Tuning a minibinder against the ribosomal silencing factor RsfS

The surface that our binder covered on RsfS, a ribosomal silencing factor from Elusimicrobiota, was an exposed face of beta sheet, bordered by loops and short helical stretches. The binder, 63 residues long, lay across it with two helices. All the structures and binding outcomes here were computed, and none was measured.

The target sequence was: MTKIDFFTLAIKAAEIADDKKAVDTIILDIRGVTAIANYFVITTAFSTPQINAISLGIEKIFKEQDIKPLRKDGVSSSSWRVIDYGGIVIHVMSPGIRESYKLEKLWENAKIIEPKILKVKSKKTDCRH

The starting binder was: QNRLIKLEKKSLKKLKAMLKEVKAKIAETDSGEKKELYKDMKSGIRFLISRTEEAIERLEAEQ

A model of the two together, with the target as the first chain:
């Protein structure tokens, strides 16, 4: 099975961000709204070290599955990091960037998926943050 | 198809307008932290522009 399931990857990326204490993580289902990607994973981080930790954590786990990014943008940036896996695009944003450019509003008909709802069945049942 | 191409071109126009605005903010700003924020916004907007242009090219090639 070499076919990539981009939704499963989006969920994994969201889990890694949560483990690194990111906040306001969403998955934006943009299929049929735009051809840019199938999903965006959008998350908020409060410092450059945290942005780096999230980004490297995702890259490490995906590399273990032989999944490499097509490109990375904002690598020198302290407030908006983009990791482009083709079918999913991961955005790690500072609060200032997140508030100024609400990506989820750019594609008004996109479905917003909150991964914490999907994690209700995990070991952290009833964990509210 | 044709509807999606139209939507992508509309999105591209919005993104280019956002890019113009952020470039003006960079030119107006002398402070290090705020100017760096605007430069990071510019970089992210340019990424979205590039991906949108690639999507249009792909969709037009499929026609």
């Amino acid at each position: 099975m070499t076919k990539i399931d981009f939704f499963t990857l989006a969920i994994k990326a969201a889990e890694i961000a949560d483990d690194k204490k990111a906040v306001d993580t969403i998955i934006l289902d943009i299929r049929g709204v735009t051809a840019i990607a199938n999903y965006f994973v959008i998350t908020t981080a409060f410092s450059t070290p945290q942005i780096n930790a999230i980004s490297l954590g995702i890259e490490k786990i995906f590399k273990e599955q032989d999944i490499k990014p097509l490109r990375k943008d904002g690598v020198s940036s302290s407030s908006w990091r983009v990791i482009d896996y083709g079918g999913i695009v991961i955005h790690v944003m500072s609060p200032g960037i997140r508030e100024s450019y609400k990506l989820e509003k750019l594609w008004e008909n996109a479905k917003i998926i909150e991964p914490k709802i999907l994690k209700v069945k995990s070991k952290k049942t009833d964990c509210r943050h | 198809q044709n509807r999606l191409i139209k939507l992508e071109k509309k999105s591209l126009k919005k993104l280019k307008a956002m890019l113009k605005e952020v470039k003006a903010k960079i030119a107006e700003t002398d402070s290090g932290e705020k100017k760096e924020l605007y430069k990071d916004m510019k970089s992210g907007i340019r990424f979205l522009i590039s991906r949108t242009e690639e999507a249009i090219e792909r969709l037009e090639a499929e026609q």

At each step, a script made swaps in the best design so far. Swapped residues always belong to the binder, and the partners they touch belong to the target.

We began on the second helix, with phenylalanine 47 to valine and glutamate 54 to aspartate. Phe47 lay on the sheet against Arg71, Asp73, Val82, Asp84 and Val89, while Glu54 formed a salt bridge with Arg71. Carrying these swaps, the binder was predicted to interact more weakly than the starting design. No reliable pose emerged, though both shorter side chains may have fallen short of their partners.

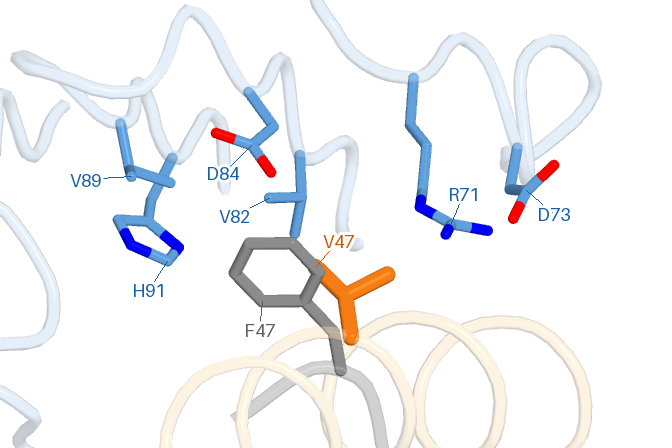
Phenylalanine 47 to valine near Arg71, Val82 and Val89, with the old side chain gray, the new one orange and target residues blue. Only one of the repeated predictions is pictured each time, with dashes for its possible hydrogen bonds; the text follows the consensus of the predictions, so the two can differ.

Next came leucine 4 to phenylalanine and arginine 51 to glutamate. Leu4, on the first helix, touched Val33 and Thr34. Arg51 paired with Asp84 and hydrogen-bonded to the backbone of Ile36 and Gly86. The swaps yielded a binder expected to grip less firmly than the best design so far. Its placement was uncertain, but a negative charge facing Asp84 was a plausible liability.

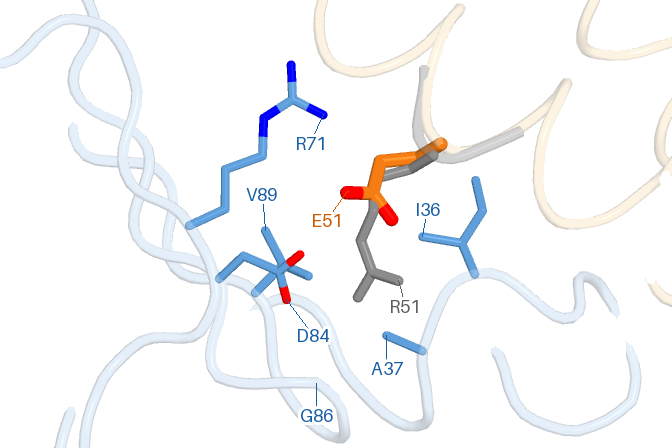
Arginine 51 to glutamate near Ile36, Asp84 and Gly86.

The third step combined aspartate 40 to isoleucine with phenylalanine 47 to alanine. Asp40 hydrogen-bonded to a loop of serines, Ser77, Ser78 and Ser79, and Phe47 covered the sheet. This variant was expected to bind far more weakly. It had no dependable pose, but isoleucine's side chain cannot make hydrogen bonds and alanine covers little surface, so either could have contributed.

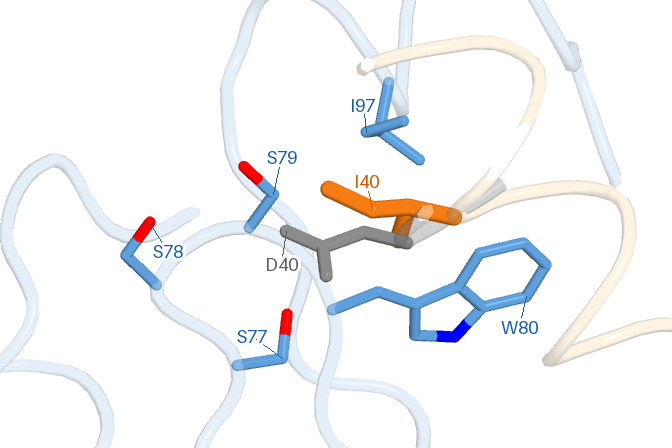
Aspartate 40 to isoleucine beside Ser77, Ser78 and Ser79.

Phenylalanine 47 to alanine was then paired with leucine 59 to methionine, changing the ring over Val82 and Val89 and a residue resting on Ala35. In the prediction, this rendered the binder far less potent. Again the pose was unresolved. Suspicion fell on the shared loss of the ring, although that was never tested alone.

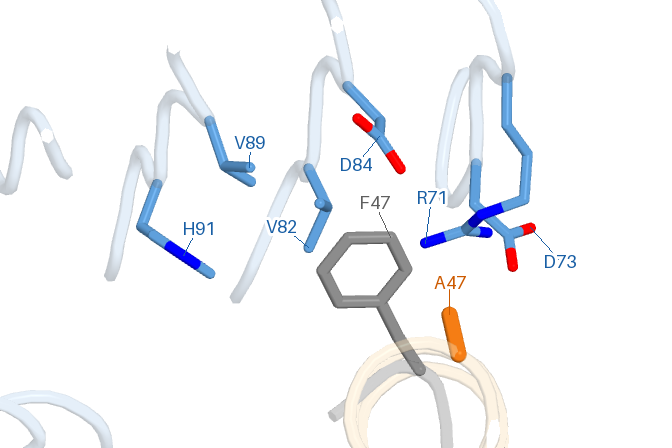
Phenylalanine 47 to alanine over Val82, Asp84 and Val89.

Leucine 37 to phenylalanine altered a second-helix residue that leaned on Ile97, in a target helix. The computed verdict was binding about on par with the best design so far. The ring touched Gly96 as well as Ile97, apparently to little benefit, and we kept the starting design.

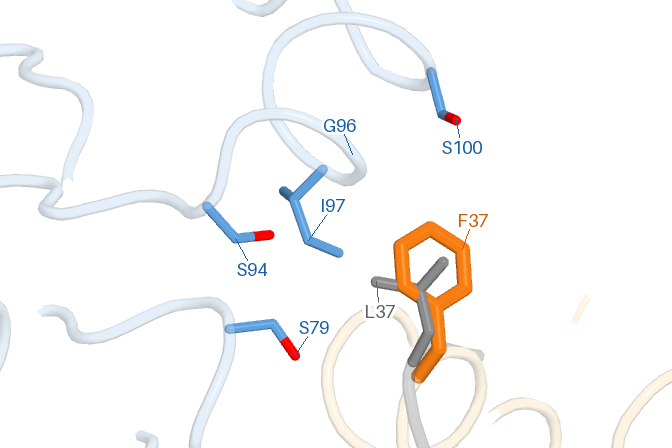
Leucine 37 to phenylalanine beside Gly96 and Ile97.

One turn along, methionine 41 to leucine changed a side chain nestled against Ile97, Ser100 and Tyr101. With it, the binder formed a stronger predicted interaction than the best design so far. Leucine kept those partners and added Trp80. The binder's Glu21 and Val22 also reached Tyr101, and its Leu37 reached Gly96. A branched, less flexible side chain probably fitted this largely hydrophobic site better. We carried Leu41 forward.

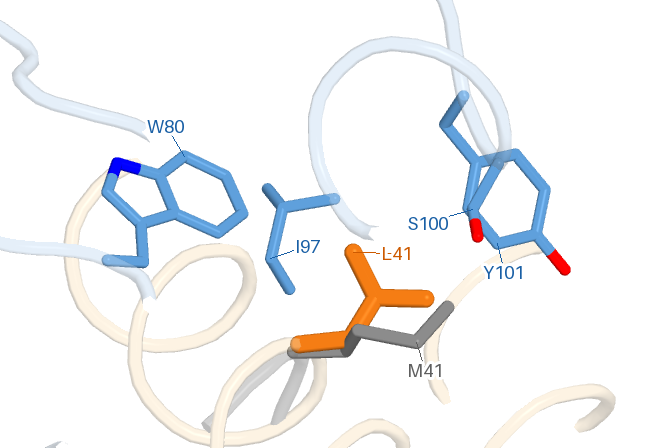
Methionine 41 to leucine among Trp80, Ile97, Ser100 and Tyr101.

Then came serine 50 to threonine and arginine 51 to histidine. Ser50 only grazed Arg71, whereas Arg51 held Asp84 and the nearby backbone. The pair gave a far looser modelled grip. Thr50 found no lasting partner, and His51 touched Ile36, Arg71 and Asp84 without the salt bridge or backbone bonds. Histidine, shorter and mostly uncharged, probably could not stand in for arginine.

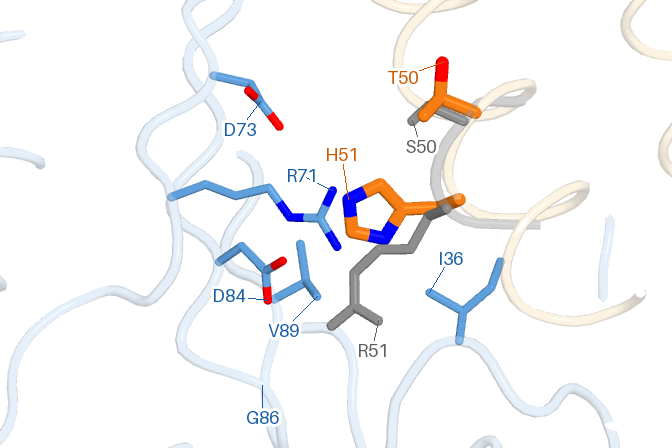
Arginine 51 to histidine and serine 50 to threonine near Ile36, Arg71 and Asp84.

The eighth step joined phenylalanine 47 to histidine with arginine 58 to leucine. Phe47 now rested on Val82, Asp84 and Val89, and Arg58 bonded to the backbone of Ala35. This variant was expected to bind much more weakly. His47 hydrogen-bonded to Asp84 but lost Val89, while Leu58 made no steady contact. Both the more polar ring and the missing backbone bond may have mattered.

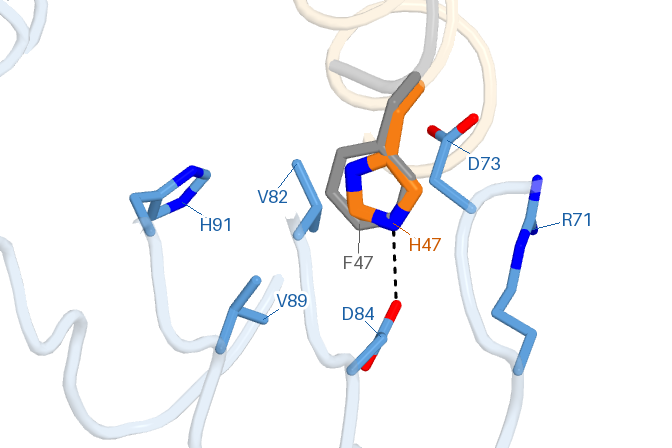
Phenylalanine 47 to histidine near Asp73, Val82 and Asp84.

Leucine 37 to phenylalanine returned, now with Leu41 in place and Leu37 touching Gly96 and Ile97. The swap made the binder less potent in the prediction. The ring added Ser100, but the first helix's contacts shifted, with Leu15 gaining the target's Leu106, Met18 losing it and Glu21 losing Tyr101. Extra bulk seemed to offer nothing in either background, and here it may have nudged the binder aside.

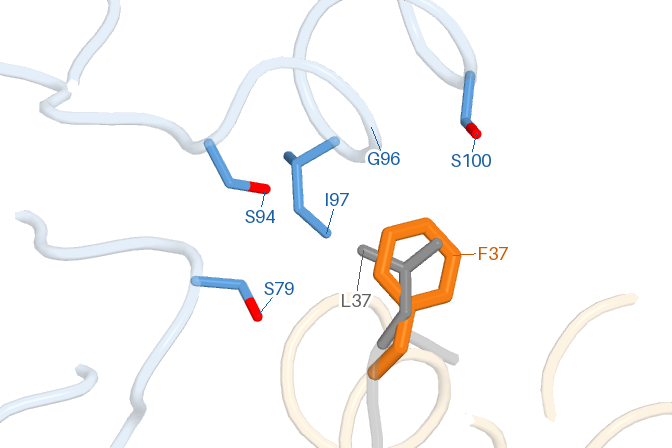
Leucine 37 to phenylalanine near Gly96, Ile97 and Ser100.

On the first helix, we tried glutamate 8 to aspartate and glutamate 21 to aspartate. Glu8 hydrogen-bonded to Thr34 and the backbone of Ala35, and Glu21 to Tyr101. The calculation pointed to a tighter binder than the best design so far. Both aspartates kept those bonds, while the binder's Leu4 gained Gly32 and Val33, and its Leu7 gained Val33. Shorter side chains perhaps drew the helix toward that loop, though neither swap could be credited alone. Both were kept.

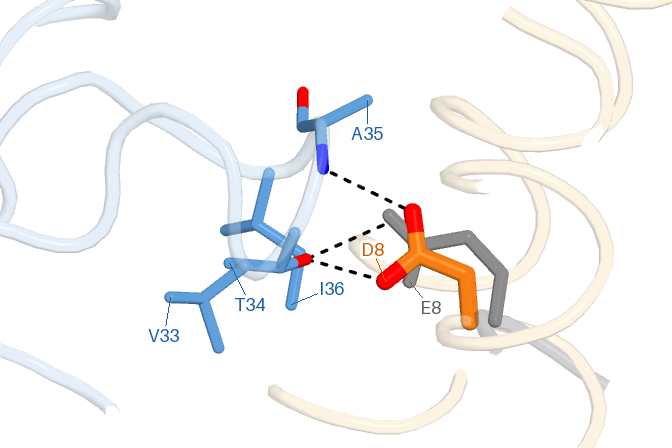
Glutamate 8 to aspartate beside Thr34 and Ala35.

Leucine 48 to glutamine came with glutamate 54 to tyrosine. Leu48 sat against the aromatic rings of Phe40, Trp80 and Trp107, and Glu54 paired with Arg71. Carrying both, the binder had a weaker computed interaction. Gln48 touched Tyr101 and Trp107 but left Phe40 and Trp80, and Tyr54 merely brushed Leu70. Losing hydrophobic packing and a salt bridge together was the likely cost.

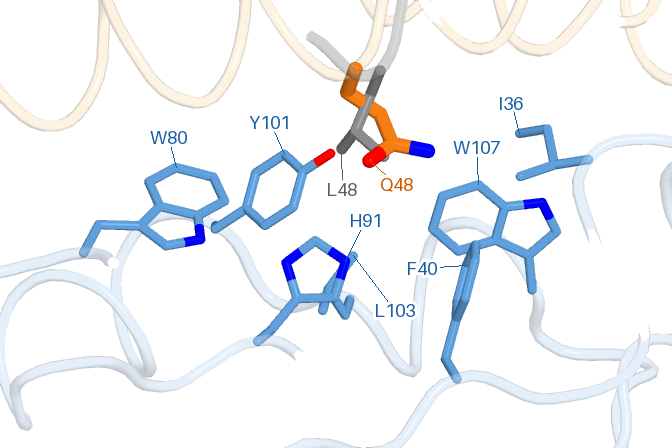
Leucine 48 to glutamine among Phe40, Trp80, Tyr101 and Trp107.

The twelfth step was leucine 37 to phenylalanine with leucine 41 to glutamine. Leu37 touched Gly96 and Ile97, and Leu41 met Trp80, Ile97, Ser100 and Tyr101. The resulting binder was predicted to hold on less firmly. Phe37 kept the same partners, while Gln41 gained a hydrogen bond to Tyr101 but lost Trp80 and Ser100. That looked a poor trade, although Phe37 had already lowered predicted binding by itself.

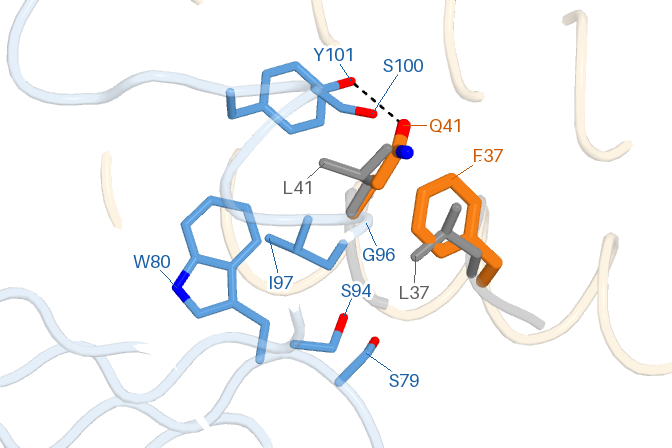
Leucine 41 to glutamine and leucine 37 to phenylalanine near Trp80, Ile97 and Tyr101.

Leucine 48 to arginine was tried alone, at the position facing Phe40, Trp80 and Trp107. This variant was predicted to show far weaker binding. Arg48 lay against Leu106 and Trp107, leaving Phe40 and Trp80, and the binder's Leu41 lost Trp80 too. Like glutamine, a charged side chain seemed ill suited to this aromatic patch.

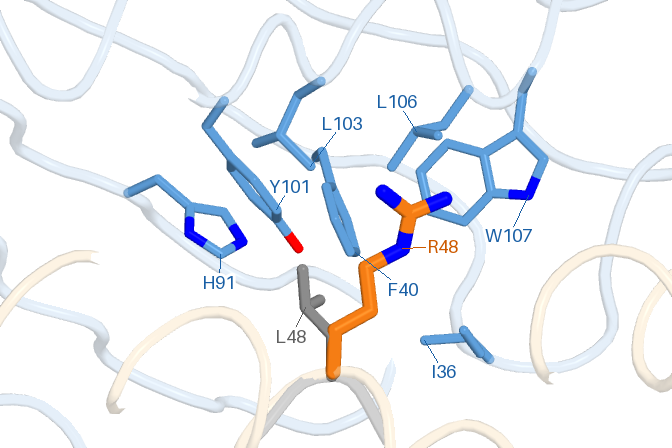
Leucine 48 to arginine near Phe40, Leu106 and Trp107.

Back on the first helix came serine 11 to threonine and methionine 18 to aspartate. Ser11 skimmed Leu106 and Trp107, while Met18 lay against Tyr101, Leu103 and Leu106. Together they raised the binder's predicted potency. Thr11 both packed against Trp107 and hydrogen-bonded to it. Asp18 gave up the leucines and bonded to Tyr101, as the binder's Asp21 let go. Well-placed bonds at this edge may have outweighed the lost packing, though the two effects were not separated. We kept both.

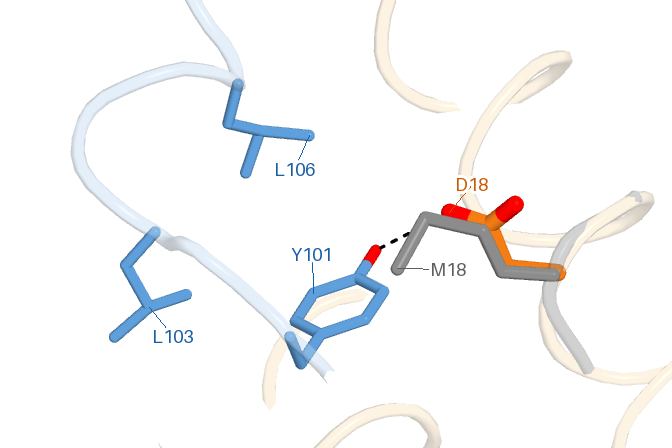
Methionine 18 to aspartate near Tyr101, Leu103 and Leu106.

Aspartate 40 to glutamine was combined with leucine 48 to arginine. Asp40 still held the serine loop, and Leu48 touched Phe40 and Trp80. The computed result was a far looser binder than the best design so far. No trustworthy pose was found. Arg48 had been costly alone, so the effect of Gln40 remained unclear.

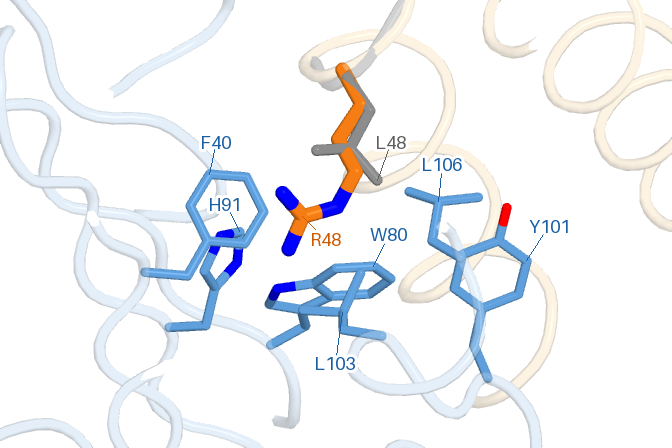
Leucine 48 to arginine near Phe40 and Trp80, with the variant laid onto the earlier design's pose.

Then we tried aspartate 8 to tyrosine and threonine 52 to tryptophan. Asp8 bonded to Thr34 and Ala35, and Thr52, on the second helix, touched Ile36. With these swaps, the modelled interaction was far weaker. Tyr8 bonded to the backbone of Ala35 and Ile36 but lost Thr34, and Trp52 reached Trp107. The binder's Leu4 lost Gly32 and Thr34, and its Thr11 lost the bond to Trp107. The large rings probably crowded the first helix out of place.

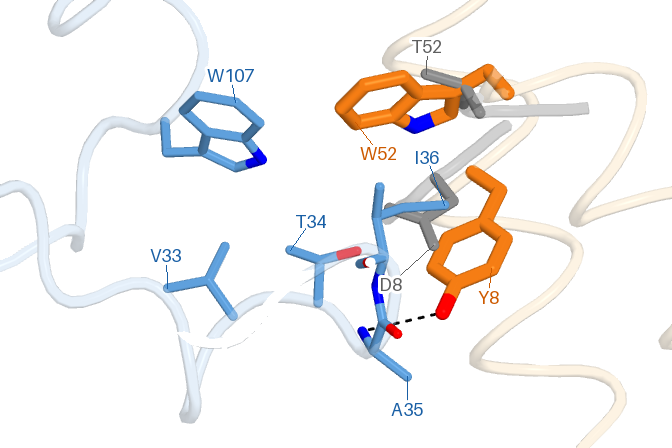
Aspartate 8 to tyrosine and threonine 52 to tryptophan near Thr34, Ile36 and Trp107.

The best design overall came from the fourteenth step, carrying Asp8, Thr11, Asp18, Asp21 and Leu41. It had a confidently modelled interface and was predicted to bind far better than the start.

Its sequence was: QNRLIKLDKKTLKKLKADLKDVKAKIAETDSGEKKELYKDLKSGIRFLISRTEEAIERLEAEQ

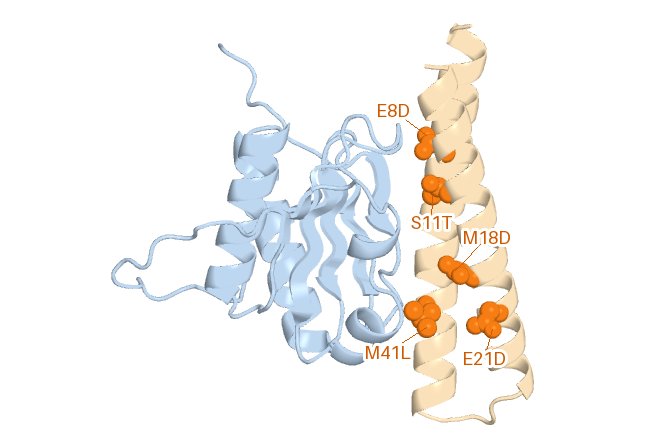
The final complex, with the target pale blue, the binder pale orange and side chains that differ from the start as orange spheres.

So what did this target want? At the core, the predictions favored leucines at binder positions 41 and 48, against the target's Trp80, Ile97 and Phe40, and phenylalanine at 47 over Val82 and Val89. Around them, the favored designs kept Asp40 on the serine loop, Arg51 on Asp84, Glu54 on Arg71 and Arg58 on the Ala35 backbone, though these were only changed in pairs. On the first helix, the predictions favored compact hydrogen-bonding side chains, with Asp8 at Thr34, Thr11 at Trp107 and Asp18 at Tyr101. They argued against polar or charged residues at 41 and 48, a smaller or more polar residue at 47, losing the positive charge at 51, and bulky rings at 37 or at 8 and 52 together.